User: A phenylalanine sits midway along a strand of my target, a DUF6894 domain-containing protein from Sphingomonadales, possibly just one domain of it.

The target: MERYFFNLAGAIVDPDDKGMELLNLSDARIMAARHAGEYLRDRPEVAWLSNEFRIEVTNADGLVLFTFIAFGVDAPAGQGT

The starting 86-residue minibinder: SKKKKSYLFFYFSNNPSNFVFDADGDVGNASLVAIVIDEDDPDKYSVVTFSPSDLKYLMKKFKGMTIKEAASSPEFLDFVDKKANQ

Predicted complex (target, then binder):
Amino acid sequence: MERYFFNLAGAIVDPDDKGMELLNLSDARIMAARHAGEYLRDRPEVAWLSNEFRIEVTNADGLVLFTFIAFGVDAPAGQGT
Amino acid sequence: SKKKKSYLFFYFSNNPSNFVFDADGDVGNASLVAIVIDEDDPDKYSVVTFSPSDLKYLMKKFKGMTIKEAASSPEFLDFVDKKANQ
Repeated sequence: MERYFFNLAGAIVDPDDKGMELLNLSDARIMAARHAGEYLRDRPEVAWLSNEFRIEVTNADGLVLFTFIAFGVDAPAGQGT
Repeated sequence: SKKKKSYLFFYFSNNPSNFVFDADGDVGNASLVAIVIDEDDPDKYSVVTFSPSDLKYLMKKFKGMTIKEAASSPEFLDFVDKKANQ
């Protein structure tokens, strides 16, 4: 068991001051994906802002353990193929 | 038909410097998924995954760029399109 902090740090800046107790890093990765999915479901426009949608997952000491990034890209004017 | 493709990227990295492709490539520590959505047929989307070899190639080619900077380039998107058509 370890406490993981899910900090929004890109298009939306929202530090996590509470954290969540999870079994291991694998569970933290799943939770980050769930948080991202829930946020993007409610506010899909954030994927298209100039900054990335970004979650930095830290431990209690503030060490970044991993990062999850999501963003959309429009193709340039193309012919299609 | 006249509207372009759209790409949605999901990038996962254990590297704290995930905004910059590593000078030596951080193969095996990163995951990238792209969803390519065709404006002509919204039921025809492609999910593209990238092998470690693919990521190594992209990290070398776009060295020093963030994933978003690299993914905005035509050469990067051409690579994604080729993978989607294979």

How do they meet?

Model: That residue is the target's Phe71, covered by the binder's Phe9, Ile67, Lys68 and Ala71. The binder's first strand pairs with the target's through backbone hydrogen bonds from Thr67 to Ala75. The structures and every change in binding discussed here are computed, with no measurement to confirm them. Each design is compared with the reference, the best so far, and replacements are always in the binder.

User: What happens with Ile67 to Glu and Ala71 to Phe, in the second helix?

Model: The design underperforms in silico. Both original residues rest on the target's Phe71, whereas the variant has no reliable pose. A charge beside that ring or the extra bulk could be responsible.

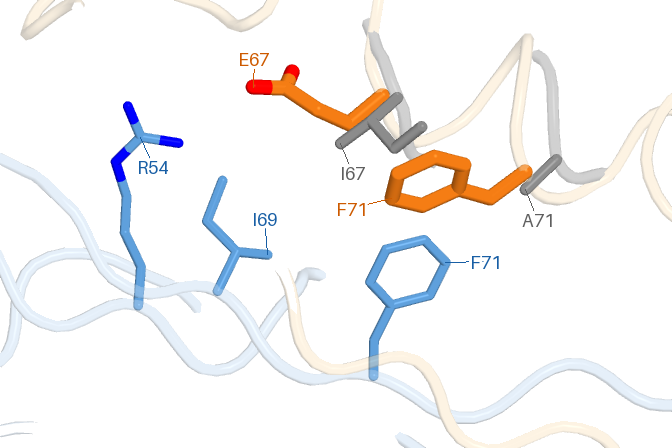
Ile67 to Glu and Ala71 to Phe near the target's Ile69 and Phe71, with old side chains gray, new ones orange and target residues blue. Here and below, any dashes link polar atoms that lie close in one sampled model; the discussion ignores those that don't recur across predictions.

User: And Phe12 to Met, in the first strand?

Model: It is predicted to bind better and becomes the reference. Methionine touches the same target residues as phenylalanine: Arg29, Phe66 and Phe68. Its flexible chain may settle among them more easily than a rigid ring.

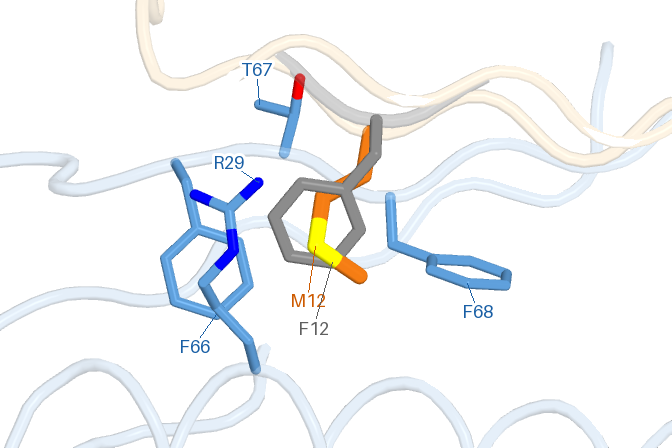
Phe12 to Met beside the target's Arg29, Phe66 and Phe68.

User: How about Tyr11 to Leu with Met12 to Leu?

Model: Predicted binding is worse. Leu11 keeps tyrosine's backbone bond and packing with the target's Ile69, but Leu12 misses Phe68, perhaps for lack of reach. The binder's Phe19 also leaves the target's Thr67 and Ile69, although its Leu8 gains Trp48. Neither replacement can be singled out.

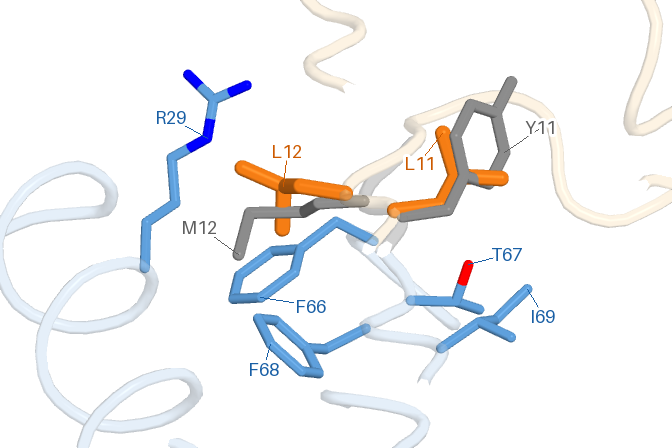
Tyr11 to Leu and Met12 to Leu with the target's Arg29, Phe66, Phe68 and Ile69.

User: Phe9 to Ile and Ser13 to Met, along the same strand?

Model: This pair underperforms in silico. Both positions keep their backbone bonds, to the target's Phe71 and Thr67 respectively. Phe9 spans the target's Phe71 and Val73, while isoleucine reaches only Phe71, a plausible cost, though Met13 may contribute.

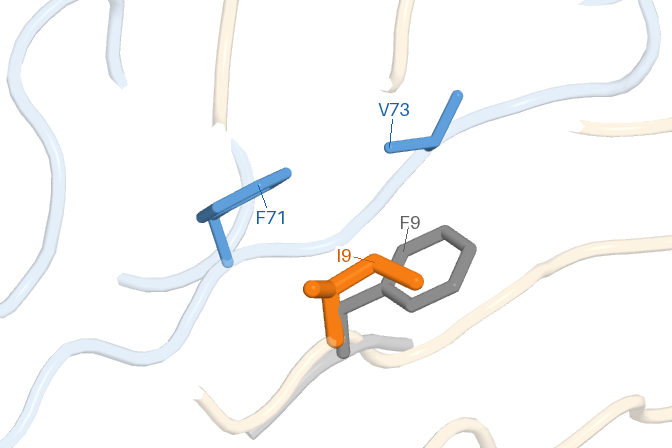
Phe9 to Ile beside the target's Phe71 and Val73.

User: What about Ser6 to Ile with Ile67 to Phe?

Model: The design is predicted to bind far worse, with no dependable pose. In the reference, Ser6 touches the target's Trp48 and hydrogen-bonds to Asp74, a bond isoleucine's side chain cannot make. A ring at binder position 67 might also crowd the target's Phe71.

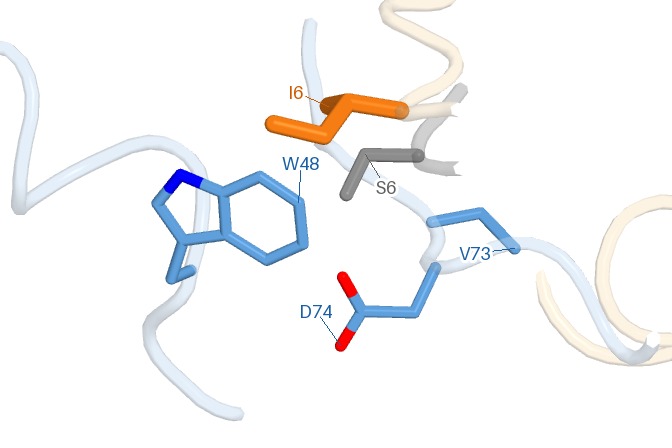
Ser6 to Ile near the target's Trp48 and Asp74.

User: Phe10 to Tyr, on its own?

Model: It underperforms in silico. Phe10 lies against the target's Phe68 and Ala70, and tyrosine retains only Phe68. The added hydroxyl probably fits poorly in this nonpolar spot.

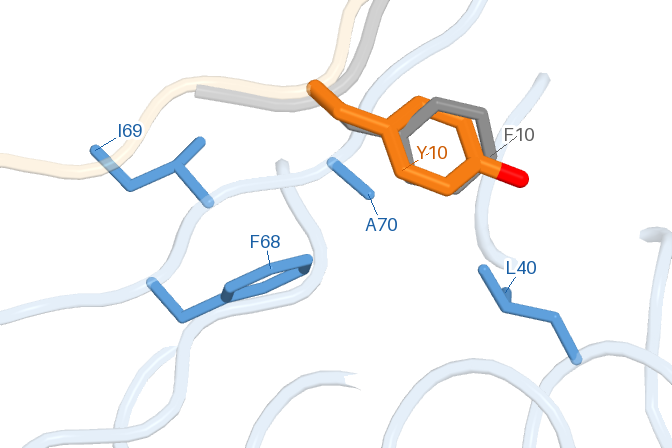
Phe10 to Tyr with the target's Leu40, Phe68 and Ala70.

User: And Tyr11 to Ala with Asn29 to Ile, the latter in a loop?

Model: Together they outperform the reference in silico and are carried forward. Ala11 preserves both the backbone bond and packing with the target's Ile69, so the ring seems dispensable. Ile29 gives up asparagine's backbone bond to the target's Arg29 and has no lasting contact. The binder's Asn14 gains a bond to that arginine, while its Ser6 loses Trp48. Credit cannot be divided between the replacements.

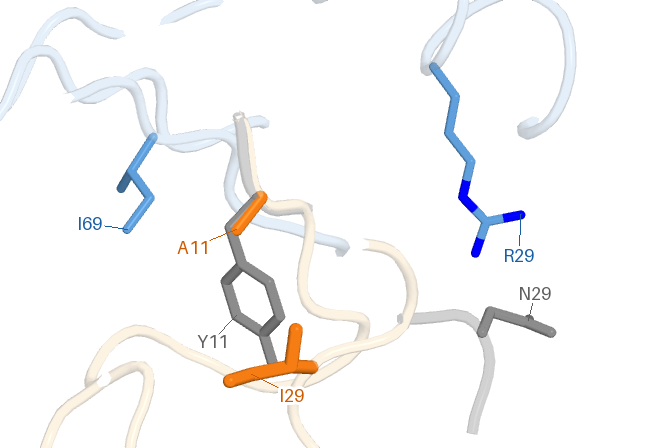
Tyr11 to Ala and Asn29 to Ile near the target's Ile69 and Arg29.

User: What do Tyr7 to Leu and Ile67 to Pro do?

Model: Predicted binding is far worse, and the pose is uncertain. In the reference, Tyr7 pairs with the target's Val73 and covers it and Ala75, while Ile67 meets Phe71. Leucine may cover less, and proline may disturb the binder's helix.

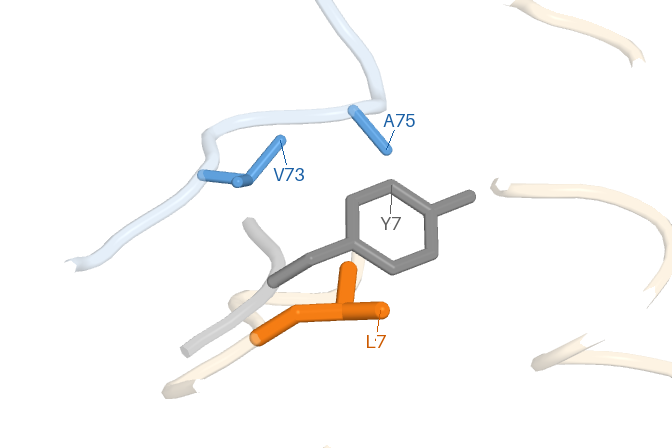
Tyr7 to Leu beside the target's Val73 and Ala75.

User: Phe9 to Val, alone?

Model: The design is predicted to bind worse. Like isoleucine, valine keeps the backbone bond and packing with the target's Phe71 but loses Val73. With just one replacement, this more directly suggests that the ring's reach matters.

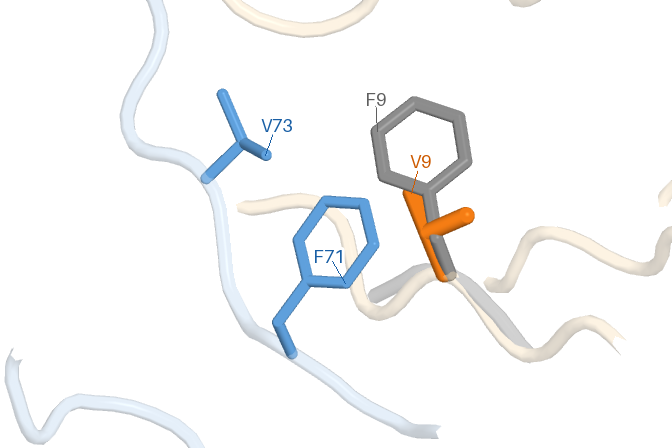
Phe9 to Val next to the target's Phe71 and Val73.

User: Leu8 to Lys together with Phe10 to Arg?

Model: They underperform by a wide margin in silico, and no convincing pose emerges. In the reference, Leu8 leans on the target's Trp48, and Phe10 on Leu40, Phe68 and Ala70. Burying two positive charges against that greasy surface is probably costly.

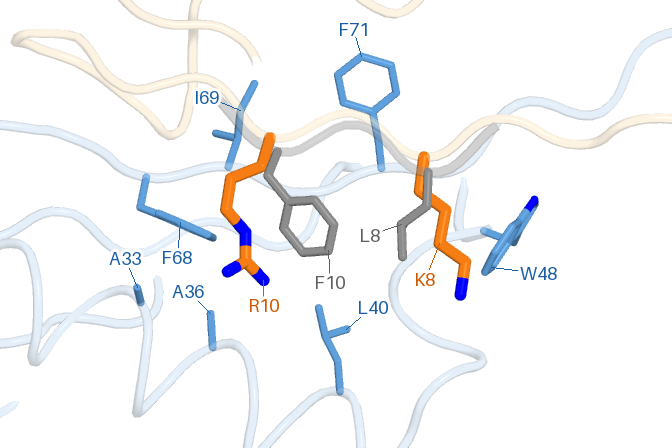
Leu8 to Lys and Phe10 to Arg, overlaid on the reference pose, near the target's Leu40, Trp48 and Phe68.

User: How do Ala11 to Asp and Met12 to Val fare?

Model: This design is predicted to bind much worse and lacks a trustworthy pose. Aspartate would bring a charge to where alanine meets the target's Ile69, and valine may be too short for methionine's contacts with Arg29, Phe66 and Phe68. Either could explain it.

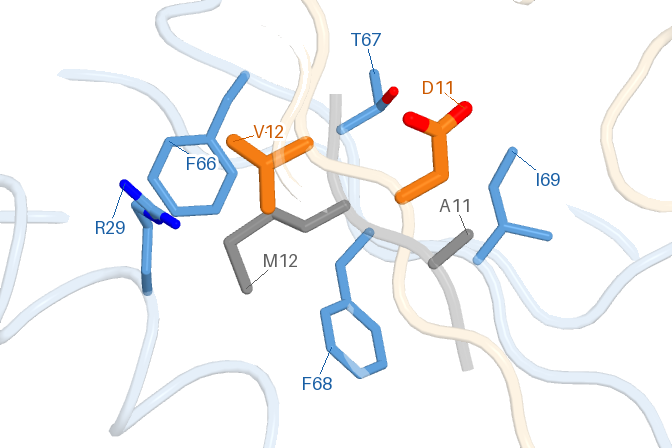
Ala11 to Asp and Met12 to Val with the target's Arg29, Phe66, Phe68 and Ile69.

User: And Phe10 to Glu with Phe19 to Ser?

Model: The pair underperforms heavily in silico. Glu10 holds the target's Phe68 but loses Leu40 and Ala70. In the loop after the strand, Ser19 abandons phenylalanine's contacts with the target's Thr67 and Ile69, and the binder's Ala11 stops packing on Ile69 too. Lost hydrophobic cover is the likely cause.

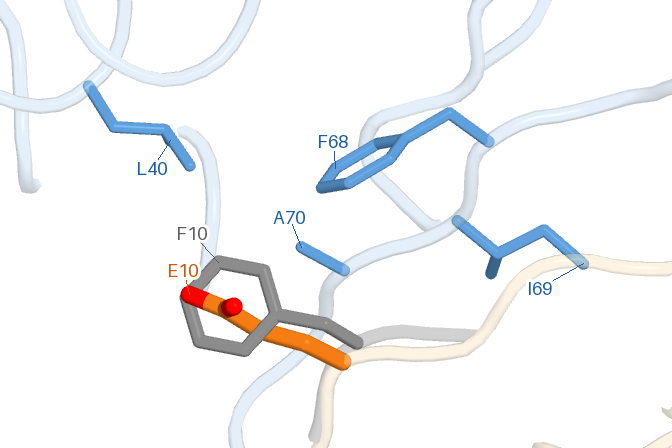
Phe10 to Glu among the target's Leu40, Phe68 and Ala70.

User: Ala71 to Pro, in the second helix?

Model: Predicted binding is about the same, so the reference stays. Proline touches the target's Val73 instead of Phe71, while the binder's Tyr7 stops packing on Val73. The position appears to tolerate this small nonpolar residue.

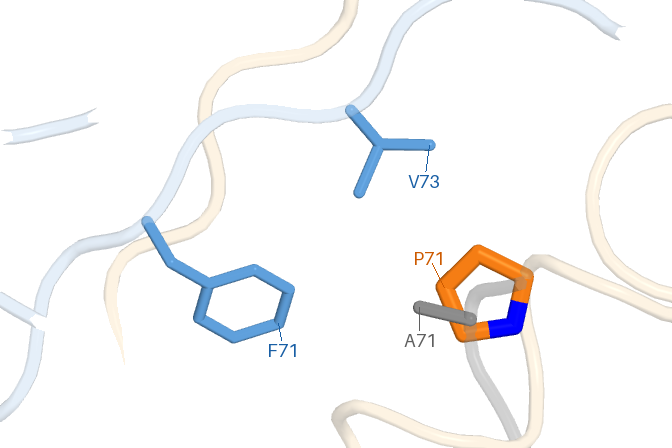
Ala71 to Pro near the target's Phe71 and Val73.

User: What about Phe10 to Met and Ile67 to Leu?

Model: The design outperforms the reference in silico and takes its place. Met10 keeps the target's Phe68 but loses Leu40 and Ala70, and Leu67 stays on Phe71. The binder's Ser13 gains a bond to the target's Thr67 backbone, while Ala11's packing on Ile69 and Asn14's bond to Arg29 disappear. These contacts do not explain the gain, and neither replacement is tested alone.

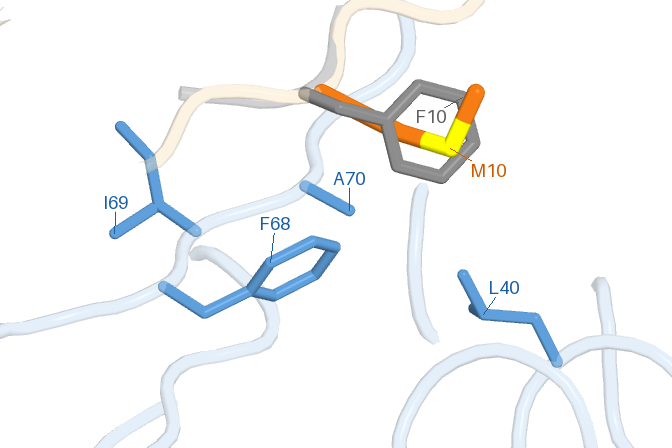
Phe10 to Met with the target's Leu40, Phe68 and Ala70.

User: Ala11 to Leu, by itself?

Model: It is predicted to bind worse. The backbone bond to the target's Ile69 survives, but the binder's Tyr7 stops packing on Val73, Ser13 loses its added bond to Thr67, and Phe19 leaves that threonine. The larger side chain may nudge its neighbours out of place.

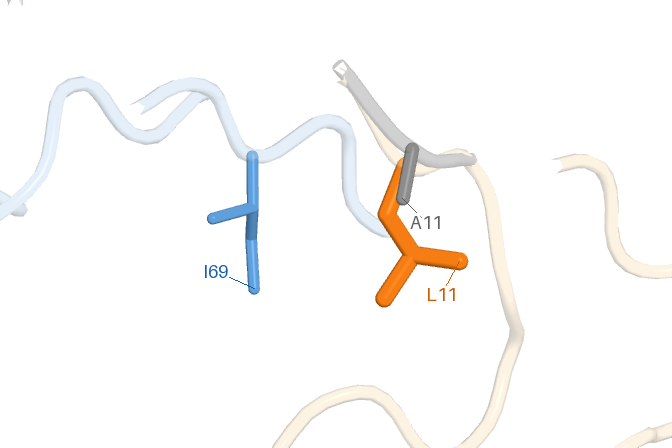
Ala11 to Leu beside the target's Ile69.

User: And Ala11 to Leu with Ser73 to Thr, in a loop?

Model: This design also underperforms in silico. Neither residue at binder position 73 touches the target steadily. Leu11 now packs on the target's Ile69, and the binder's Ser6 and Asn14 regain Trp48 and Arg29. Yet the same losses recur, which points to the leucine.

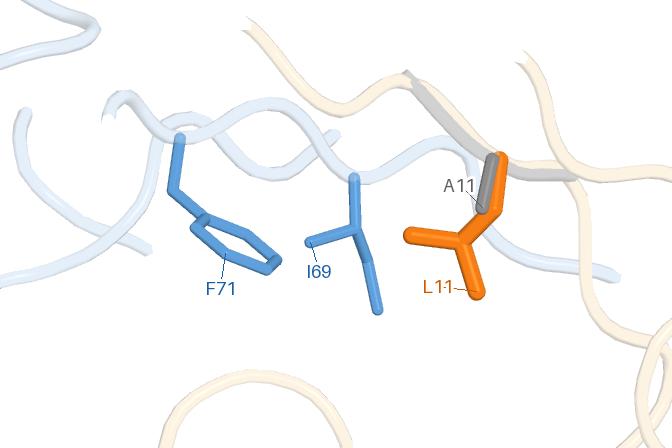
Ala11 to Leu near the target's Ile69 and Phe71.

User: Which design is best overall?

Model: The one carrying Phe10 to Met, Tyr11 to Ala, Phe12 to Met, Asn29 to Ile and Ile67 to Leu. It is predicted to bind far better than the start, with a confidently modelled interface.

Its sequence: SKKKKSYLFMAMSNNPSNFVFDADGDVGIASLVAIVIDEDDPDKYSVVTFSPSDLKYLMKKFKGMTLKEAASSPEFLDFVDKKANQ

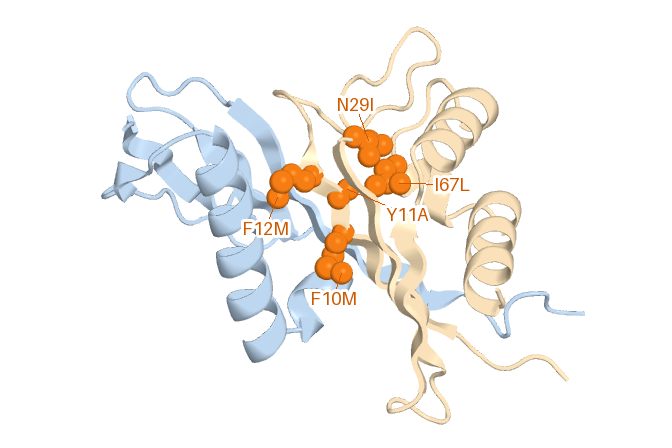
The whole final complex, with the target pale blue, the binder pale orange and side chains that differ from the start as orange spheres.

User: So what does this target want from a binder?

Model: The predictions favor a strand whose residues 5, 7, 9, 11 and 13 pair with the target's backbone from Ala75 to Thr67. Along it, they favor phenylalanine at 9 across the target's Phe71 and Val73, alanine over leucine at 11, and methionine at 12 against Arg29, Phe66 and Phe68. Position 10 suits a nonpolar residue facing the target's Phe68, and 67 an aliphatic one on Phe71. The binder's Ser6, Tyr7, Leu8 and Phe19 look worth keeping, though each is replaced only in a pair.

The predictions disfavor short branched residues at 9 and tyrosine at 10. On the evidence of paired replacements only, they also warn against charges at 8, 10, 11 or 67, and phenylalanine or proline at 67.